# Sequential redesign of a minibinder against a DUF4279 domain-containing protein

The target was a DUF4279 domain-containing protein from Eubacteriales, and the binder was a 67-residue minibinder.

Target sequence: MDKTNIKVDFRIVGDNFEPSDITSKLSLTPTSAWKKGDKFTRREKNLEKKYSCWRISTGYEESVDIVLQLNKIINILNDKKAILQDLKKVYSFDYRIDAVINIENGEAPALYIESEIIKFANDIGAELDFDLYILS

Starting binder sequence: RTSTETVEFEFEGFPDSLDDSRFQDRVSRYFRITFNDAFEEIPDVRRLRFRIKFVGNGAKVSVRVER

In silico complex, binder last:
């Protein structure tokens, strides 16, 4: 992309769980998911996944407003908060909210995160990760 | 040159309090200040990574700057 763009992911990460159980319990179709031990090929090497993951993603979208992009994910999860809290009582999950920000031509996004977003992440015990690349 | 700063917030209060909005406000303000300082005041920044991990009734915040 030749304009500033942002991707936000929500990921459930654990040592070994069945992602289809998460799909069923949340009633949400993931963007991608895998189970520990799943085989894949990278650069002609045979590899296997070292952990299980369930992920929803906005994909990369042109934006200079991190809050709008984060809220796309949080709005999907808003009515799932209690379920996400309950799942952590049963599984040893890590929850992550990951933003990747590609800054093009000096068009930096608004550098502000609403306290409501911080509260949501805290309520489910999710780590927040903001990765900003200044590309030109 | 790469530099990393780790700052640990600890919110003094009850972990399950419905009135812990001060904690969220403190983390949000630290994030905003840290981004402004890193992005606007450090020359030739190529990558900034900011992570918030909630631990107990507080948060661990780390910032990595690559130039």
């Amino acid at each position: 992309m030749d304009k500033t763009n942002i991707k936000v992911d929500f990921r459930i990460v654990g040592d070994n769980f069945e992602p289809s159980d998460i799909t069923s319990k949340l009633s949400l179709t993931p963007t991608s998911a895998w189970k520990k031990g799943d085989k894949f090929t990278r650069r002609e090497k045979n590899l296997e996944k070292k952990y299980s993951c369930w992920r929803i993603s906005t994909g990369y979208e042109e934006s200079v407003d991190i809050v709008l992009q984060l809220n796309k994910i949080i709005n999907i999860l808003n009515d799932k908060k209690a379920i996400l809290q309950d799942l952590k009582k049963v599984y040893s999950f890590d929850y992550r909210i990951d933003a990747v920000i590609n800054i093009e031509n000096g068009e930096a996004p608004a550098l502000y995160i609403e306290s409501e977003i911080i509260k949501f992440a805290n309520d489910i015990g999710a780590e927040l990760d903001f990765d900003l690349y200044i590309l030109s | 040159r790469t530099s990393t700063e780790t700052v640990e917030f600890e919110f003094e209060g009850f972990p399950d309090s419905l009135d812990d909005s001060r904690f969220q406000d403190r983390v949000s303000r630290y994030f905003r200040i840290t981004f402004n300082d890193a992005f606007e005041e450090i020359p030739d920044v190529r990558r900034l990574r900011f992570r918030i991990k909630f631990v107990g009734n507080g948060a661990k915040v780390s910032v990595r700057v690559e130039r």

The structures were modelled and every effect on binding was computed from them, so each outcome below is a prediction, not a measurement.

## 1. F31L and R32F

Both replacements were on binder helix 1 of the starting design. Phe31 packed against target residues Tyr112, Ile113 and Phe130, while its neighbour Arg32 made only marginal contact with Leu111 and Tyr112.

The pair was predicted to be advantageous, and both replacements were carried forward. Leu31 kept only Ile113, but Phe32 now packed on Tyr112, and binder Ser28 gained a hydrogen bond to that same tyrosine. One plausible reason is that an aromatic ring suits Tyr112 better than the charged arginine did, though the two replacements were not separated.

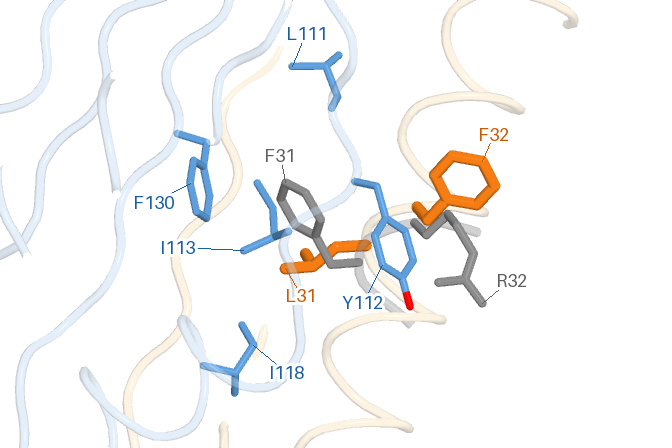
Close-up of F31L and R32F, with the old side chains in gray, the new ones in orange and target residues including Tyr112, Ile113 and Phe130 in blue. The close-ups each come from a single predicted structure, whose polar contacts are dashed; the text goes by what most predictions agree on, which may be fewer bonds.

## 2. D25L, F39I and R46E

Three binder positions changed in the best design so far. On helix 1, Asp25 hydrogen-bonded to target Ser115, and Phe39 packed on Ile103, Ala108, Leu111, Leu132 and Ile134. On strand 2, Arg46 paired with Ile134 through its backbone.

This candidate was predicted to be severely damaging and was dropped. The binder shifted on the target, neither Leu25 nor Ile39 held a steady contact, and binder Gln24 lost its packing on Ser115, Ile118 and Lys119. Glu46 kept the backbone pairing. Isoleucine is smaller than phenylalanine and leucine cannot replace aspartate's hydrogen bond, so both may have contributed; the trial cannot say which mattered more.

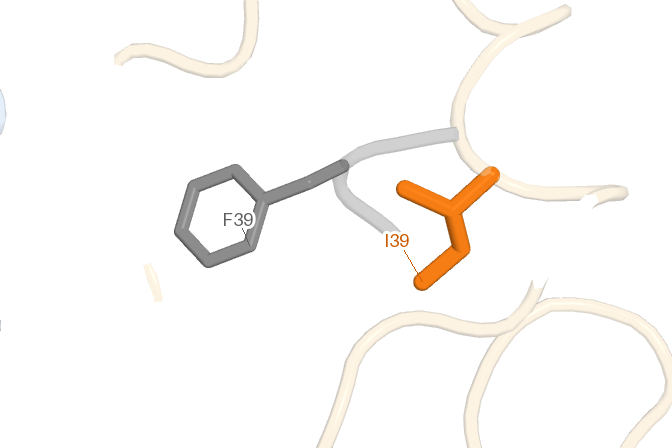
Close-up of F39I, with the old binder laid onto the new pose and no target residue close enough to be drawn.

## 3. V27F, S28Q and R46A

On helix 1 of the best design so far, Val27 packed on target Ile118. Ser28 hydrogen-bonded to Tyr112 and to the backbone of Ile113, and also packed on Ser115. Arg46, on strand 2, again contributed its backbone pairing with Ile134.

The modelled interface deteriorated, and the candidate was set aside. Phe27 reached both Ile113 and Ile118, and Gln28 kept its bond to the backbone of Ile113 but not the one to Tyr112. Ala46 preserved the strand pairing. Nearby, Asp25 lost its hydrogen bond to Ser115 and Gln24 its packing on Ile118 and Lys119. The bulkier side chains at 27 and 28 may have disturbed these neighbours.

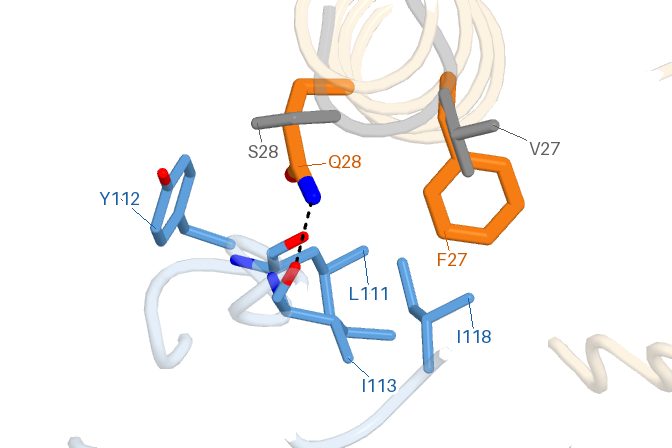
Close-up of V27F and S28Q, with the old binder laid onto the new pose, near target Leu111, Tyr112, Ile113 and Ile118.

## 4. F35T, R47E and L48I

Phe35, on helix 1, packed on target Leu111, Ile113, Phe130 and Leu132. On strand 2, Arg47 formed a salt bridge with Asp131 and both hydrogen-bonded to and packed on Tyr133. Its neighbour Leu48 paired with Leu132 through the backbone and packed on Ile134.

The candidate underperformed the best design so far in silico, so none of the three was kept. Thr35 retained only Leu111, Glu47 placed a negative charge near Asp131, and Ile48 kept the backbone pairing but not Ile134. The small, partly polar threonine probably filled the greasy site poorly, but its share of the loss was not isolated.

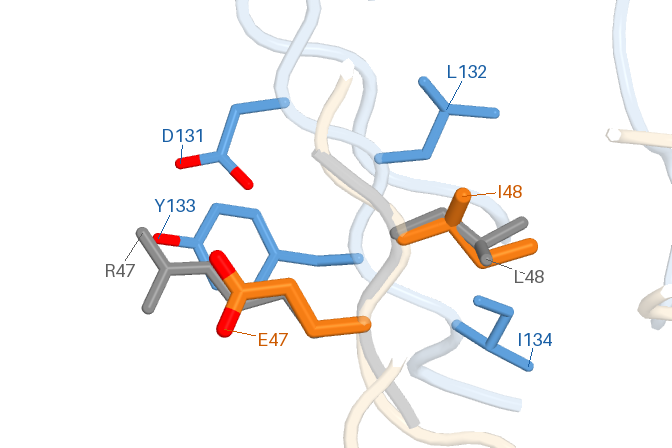
Close-up of R47E and L48I beside target Asp131, Leu132, Tyr133 and Ile134.

## 5. Q24G, R47S and R51V

Gln24, on helix 1, packed on target Ser115, Ile118 and Lys119. Arg47 had the Asp131 and Tyr133 contacts described above. Arg51, also on strand 2, bridged to Glu127 and Asp129, although it lay close to the like-charged Arg96.

Together these replacements were predicted to weaken binding, and the best design so far stood. Gly24 had almost no contact left, Ser47 kept only its packing on Tyr133, and Val51 kept only its packing on Asp129. A likely reason is the removal of positive charge facing an acidic stretch of the target, together with the loss of glutamine's side chain.

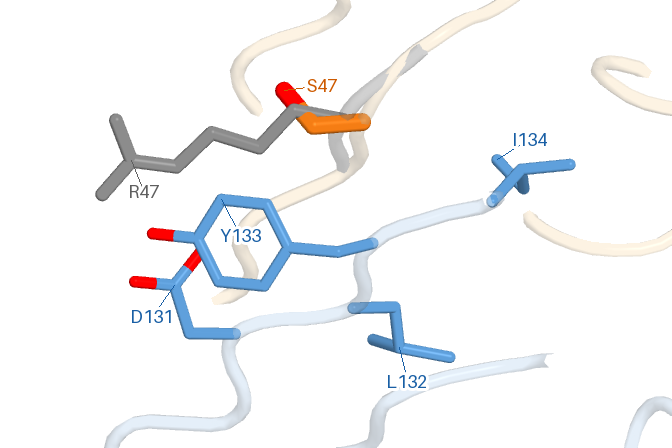
Close-up of R47S beside target Asp131, Leu132, Tyr133 and Ile134.

## 6. L18P, F39M and V45L

Leu18, on helix 1, had no steady contact with the target. Phe39, further along the helix, packed on Ile103, Ala108, Leu111, Leu132 and Ile134. Val45, in the loop before strand 2, packed on Ile134.

The candidate outperformed its parent in silico, and all three replacements were carried forward. Met39 and Leu45 both packed on Ile134, while Pro18 still touched nothing. Met39 made fewer contacts than Phe39 had, although binder Leu31 and Phe50 each gained packing on Leu111. The contacts alone do not explain the improvement.

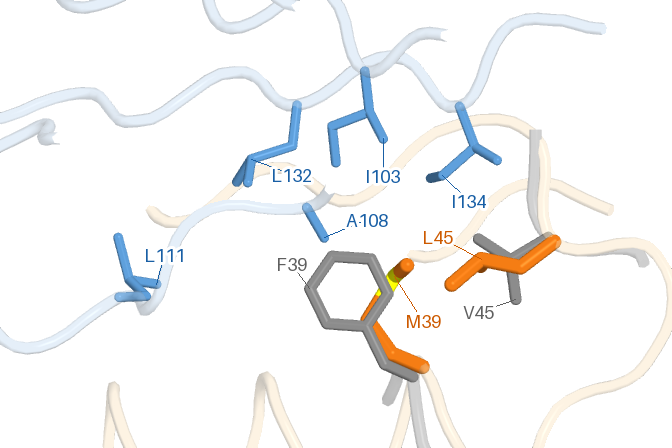
Close-up of F39M and V45L near target Ile103, Ala108, Leu111, Leu132 and Ile134.

## 7. L45H, F50R and F54L

Leu45 packed on target Ile134 from its loop. On strand 2, Phe50 packed on Leu111, Phe130 and Leu132 and paired with Phe130 through its backbone, while Phe54 packed on Ile118, Ala121, Asn122 and Leu128.

The result was predicted to be severely harmful, and the replacements were discarded. The model no longer placed the binder reliably, so no new contacts can be read from it. Putting a charged arginine where Phe50 met three hydrophobic residues is a likely contributor, but the other two replacements may also have played a part.

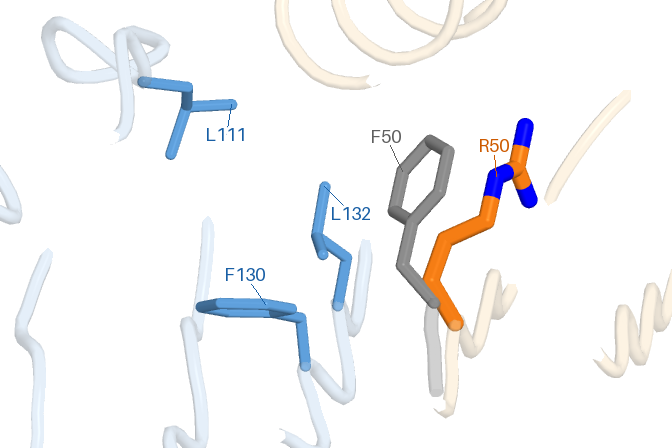
Close-up of F50R, with target Leu111, Phe130 and Leu132.

## 8. L31P and F50L

In the best design so far, Leu31 on helix 1 packed on target Leu111 and Ile113. Phe50 on strand 2 packed on Leu111, Phe130 and Leu132, with its backbone paired to Phe130.

The modelled interface deteriorated, and neither replacement was retained. Pro31 was left with a faint contact to Leu111. Leu50 kept the backbone pairing and Phe130 but no longer reached Leu111 or Leu132. Less hydrophobic contact at both sites probably contributed.

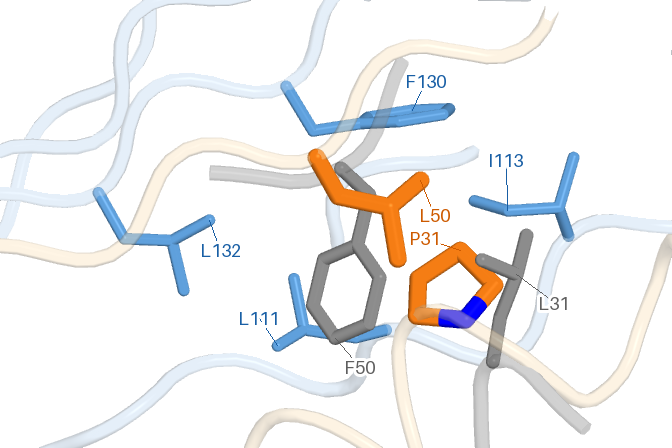
Close-up of L31P and F50L near target Leu111, Ile113, Phe130 and Leu132.

## 9. D25L, V27D and F54I

On helix 1, Asp25 hydrogen-bonded to target Ser115 and Val27 packed on Ile118. Phe54, on strand 2, packed on Ile118, Ala121, Asn122 and Leu128.

This combination was predicted to weaken binding greatly, and the best design so far was unchanged. Leu25 and Asp27 had no steady contact, and Ile54 held only Asn122. Around them, Gln24 lost Ile118 and Lys119, and Ser28 lost its bond to the backbone of Ile113. A charged residue at 27 and a smaller one at 54 both suit hydrophobic Ile118 poorly, which may explain part of the damage.

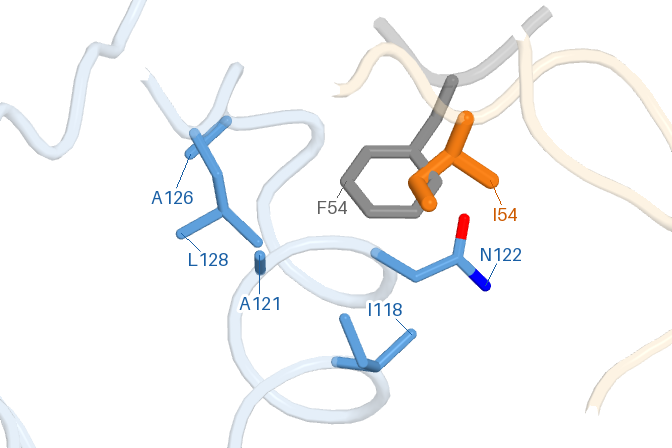
Close-up of F54I near target Ile118, Ala121, Asn122, Ala126 and Leu128.

## 10. F35M and F50L

Phe35 on helix 1 packed on target Leu111 and Leu132. Phe50 on strand 2 had the same contacts with Leu111, Phe130 and Leu132, and the same backbone pairing, as before.

The pair was predicted to be tolerated, with performance about equal to the best design so far, which was kept. Met35 packed on Leu111, Ile113 and Leu132, whereas Leu50 retained only its backbone pairing. Methionine is also hydrophobic, and its added contact may have offset what was lost at 50.

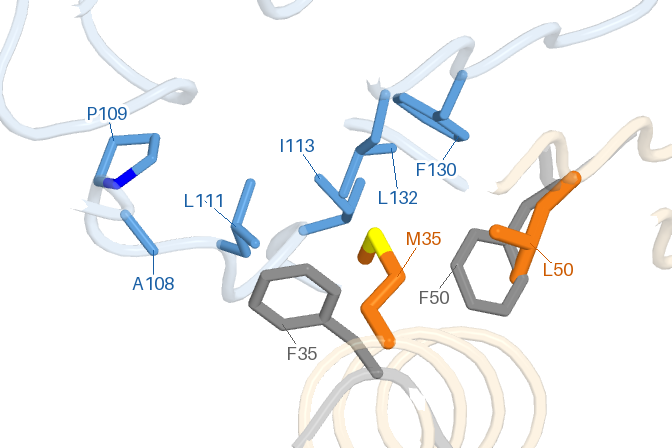
Close-up of F35M and F50L near target Ala108, Pro109, Leu111, Ile113, Phe130 and Leu132.

## 11. D20L, S21E and R47E

Asp20 and Ser21, early in helix 1, had no steady contact with the target. Arg47 on strand 2 had its salt bridge to Asp131 and its hydrogen bond and packing on Tyr133.

The modelled interface improved, and all three replacements were carried forward. Leu20 packed on Ser115, Ile118 and Lys119, while Glu21 only grazed Ser115. Glu47 packed on Asp131 and Tyr133 despite the like charge beside Asp131. Binder Phe14 gained Ile118 and Asn122, and Pro15 gained Asn122. New hydrophobic contact from Leu20 is a plausible source of the gain, since Glu47 gave up a salt bridge, but the effects were not separated.

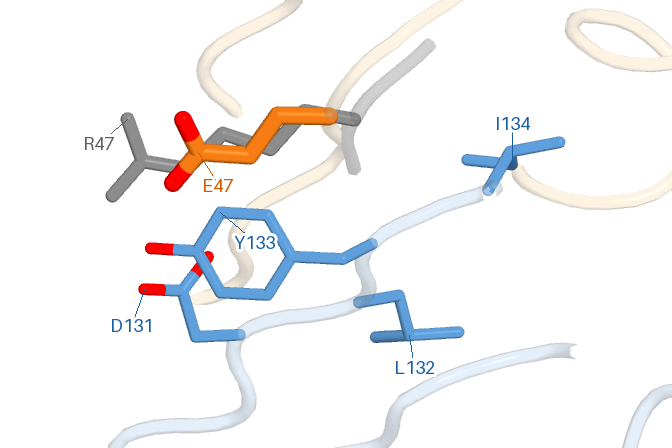
Close-up of R47E beside target Asp131, Leu132, Tyr133 and Ile134.

## 12. Q24A, F32N and L48I

Gln24 now hydrogen-bonded to the backbone of target Ile113 and packed on Glu114, Ser115 and Ile118. Phe32, also on helix 1, no longer had a steady contact. Leu48 on strand 2 paired with Leu132 through its backbone.

The candidate was predicted to be harmful and was not adopted. Ala24 kept only Ser115. Asn32 gained packing on Leu111 and a hydrogen bond to its backbone, and Ile48 added packing on Leu132, yet these did not compensate. Alanine is too short and nonpolar to replace glutamine's contacts, which may account for some of the loss.

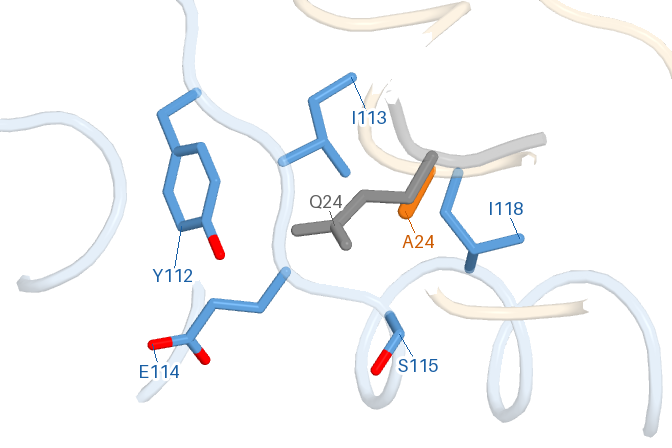
Close-up of Q24A near target Tyr112, Ile113, Glu114, Ser115 and Ile118.

## 13. L45I and F50S

Leu45, in the loop, packed on target Ile134. Phe50, on strand 2, packed on Phe130 and Leu132 and paired with Phe130 through its backbone.

In silico, this candidate underperformed and was rejected. Ile45 still packed on Ile134, but Ser50 kept only the backbone pairing. Asp25 regained its hydrogen bond to Ser115, while Phe14 and Pro15 lost their contacts with Ile118 and Asn122. Serine is small and polar, so it probably could not fill the space left by Phe50.

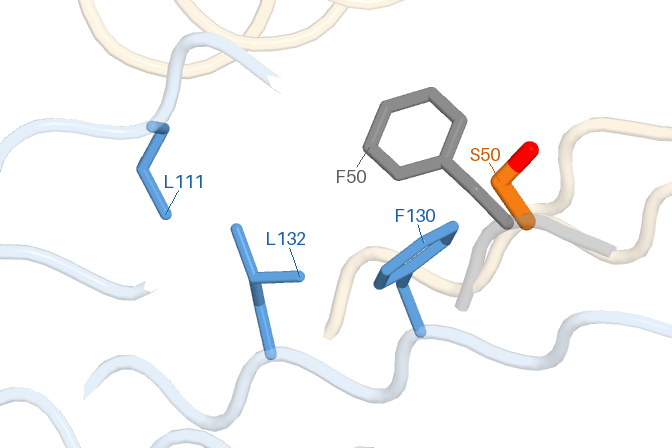
Close-up of F50S near target Leu111, Phe130 and Leu132.

## 14. L48I and K53R

Both positions were on strand 2. Leu48 paired with target Leu132 through its backbone, and Lys53 packed on Glu127 and formed a salt bridge with it.

Conservative as they look, the two replacements were together predicted to be damaging, and neither was kept. Ile48 retained the pairing and even packed on Leu132, while Arg53 packed on Glu127 without the salt bridge. That lost charge pairing may have contributed, but the contacts offer no clear fault at 48.

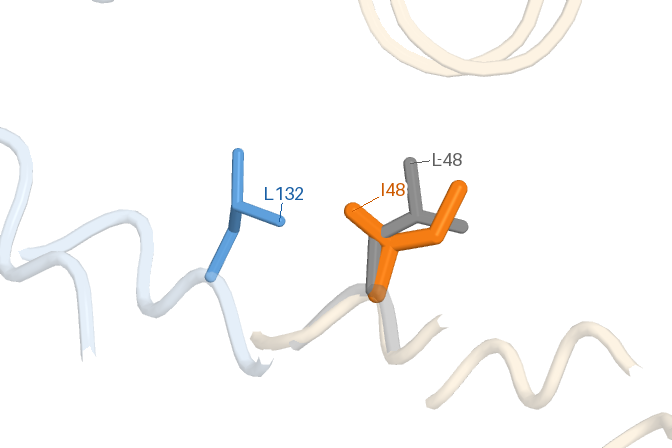
Close-up of L48I beside target Leu132.

## 15. F14W, F23I and R51L

Phe14, in a loop, packed on target Ile118 and Asn122, and Phe23 on helix 1 packed on Ile118. Arg51 on strand 2 packed on Glu127 and bridged to Glu127 and Asp129, again near Arg96.

The candidate was predicted to weaken binding, so the best design so far remained. Trp14 and Ile23 kept the contacts of the residues they replaced. Leu51 packed on Glu127 and Asp129 but could not form salt bridges, a likely reason for some of the loss. Leu20 also lost Ser115 and Ile118.

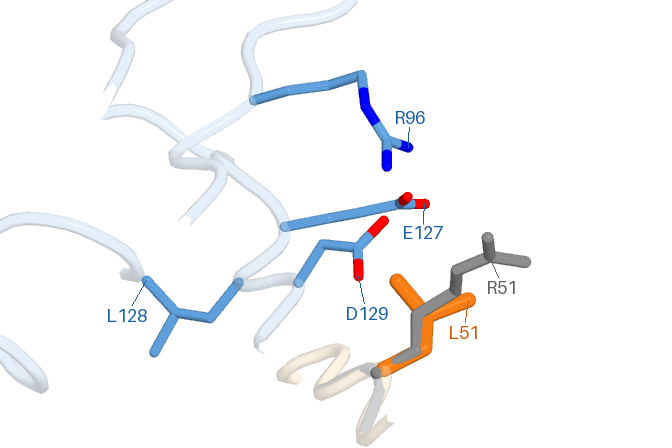
Close-up of R51L near target Arg96, Glu127, Leu128 and Asp129.

## 16. E47N, L48T and F50M

These three replacements lay close together on strand 2. Glu47 packed on target Asp131 and Tyr133 despite the nearby like charge, Leu48 paired with Leu132 through its backbone, and Phe50 packed on Phe130 and Leu132 while pairing with Phe130.

The modelled interface deteriorated, and the candidate was dropped. Asn47 formed hydrogen bonds to Asp131 and to the backbone of Leu132, and Thr48 packed on Leu132. Met50, however, kept only its backbone pairing, and Phe14 and Pro15 lost their contacts. The missing packing at 50 may have outweighed the new hydrogen bonds.

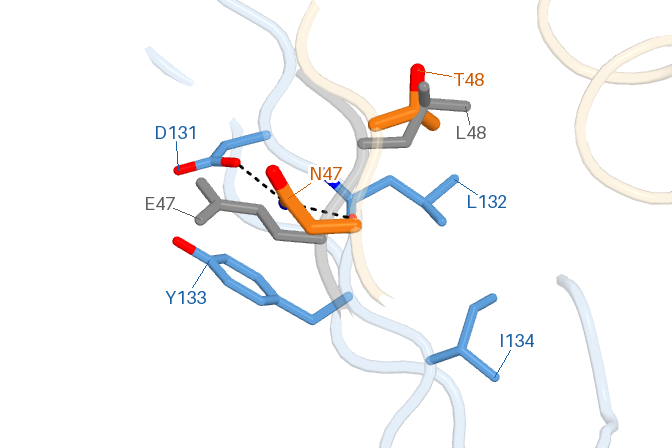
Close-up of E47N and L48T beside target Asp131, Leu132, Tyr133 and Ile134.

## The final design

The overall best was the design from candidate 11, which carried F31L, R32F, L18P, F39M, V45L, D20L, S21E and R47E. It was predicted to outperform the starting design by a large margin.

Final binder sequence: RTSTETVEFEFEGFPDSPDLERFQDRVSRYLFITFNDAMEEIPDLRELRFRIKFVGNGAKVSVRVER

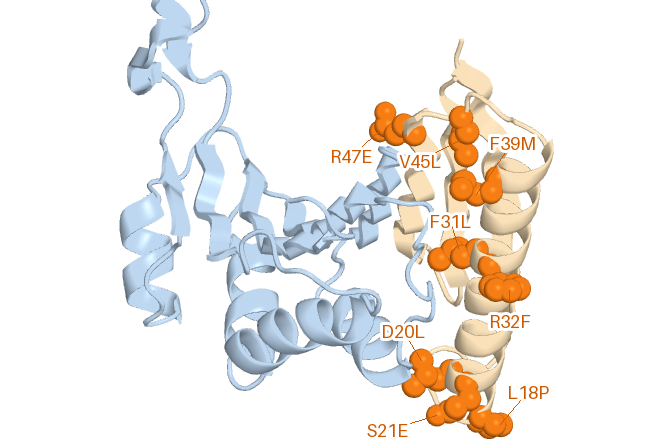
The whole final complex, with the target in pale blue, the binder in pale orange and the side chains that differ from the start shown as orange spheres.

## What this target wants from a binder

The predictions favor a hydrophobic helix face and an edge strand working together. Around target Leu111, Phe130 and Leu132, they favor large hydrophobic side chains at binder positions 35 and 50. Phe50 was never bettered: leucine was tolerated once, alongside F35M, but arginine, serine and methionine all appeared in weaker candidates. At 39 and 45, methionine and leucine suit Ile134, although they arrived together.

Near Ile118, the predictions favor Leu20, Phe23 and Phe54, with Phe14 and Pro15 also reaching Asn122. Val27 is best left alone, since both phenylalanine and aspartate there came with losses. Gln24 appears worth keeping for its reach and hydrogen bonding; glycine and alanine both accompanied weaker predictions.

Strand 2 pairs with the target largely through its backbone, so that pairing can survive a poor side chain and does not by itself signal a good design. Leu48 is the safer choice, though its replacements were never tested alone. Arg51 and Lys53 suit acidic Glu127 and Asp129, and uncharged residues at 51 are best avoided. Position 47 is less clear: glutamate appeared in both a weaker and a stronger candidate, so the salt bridge to Asp131 seems dispensable in the right context.

The main things to avoid are charged or small polar side chains against the hydrophobic patch, and the loss of helix contacts that hold the binder in place.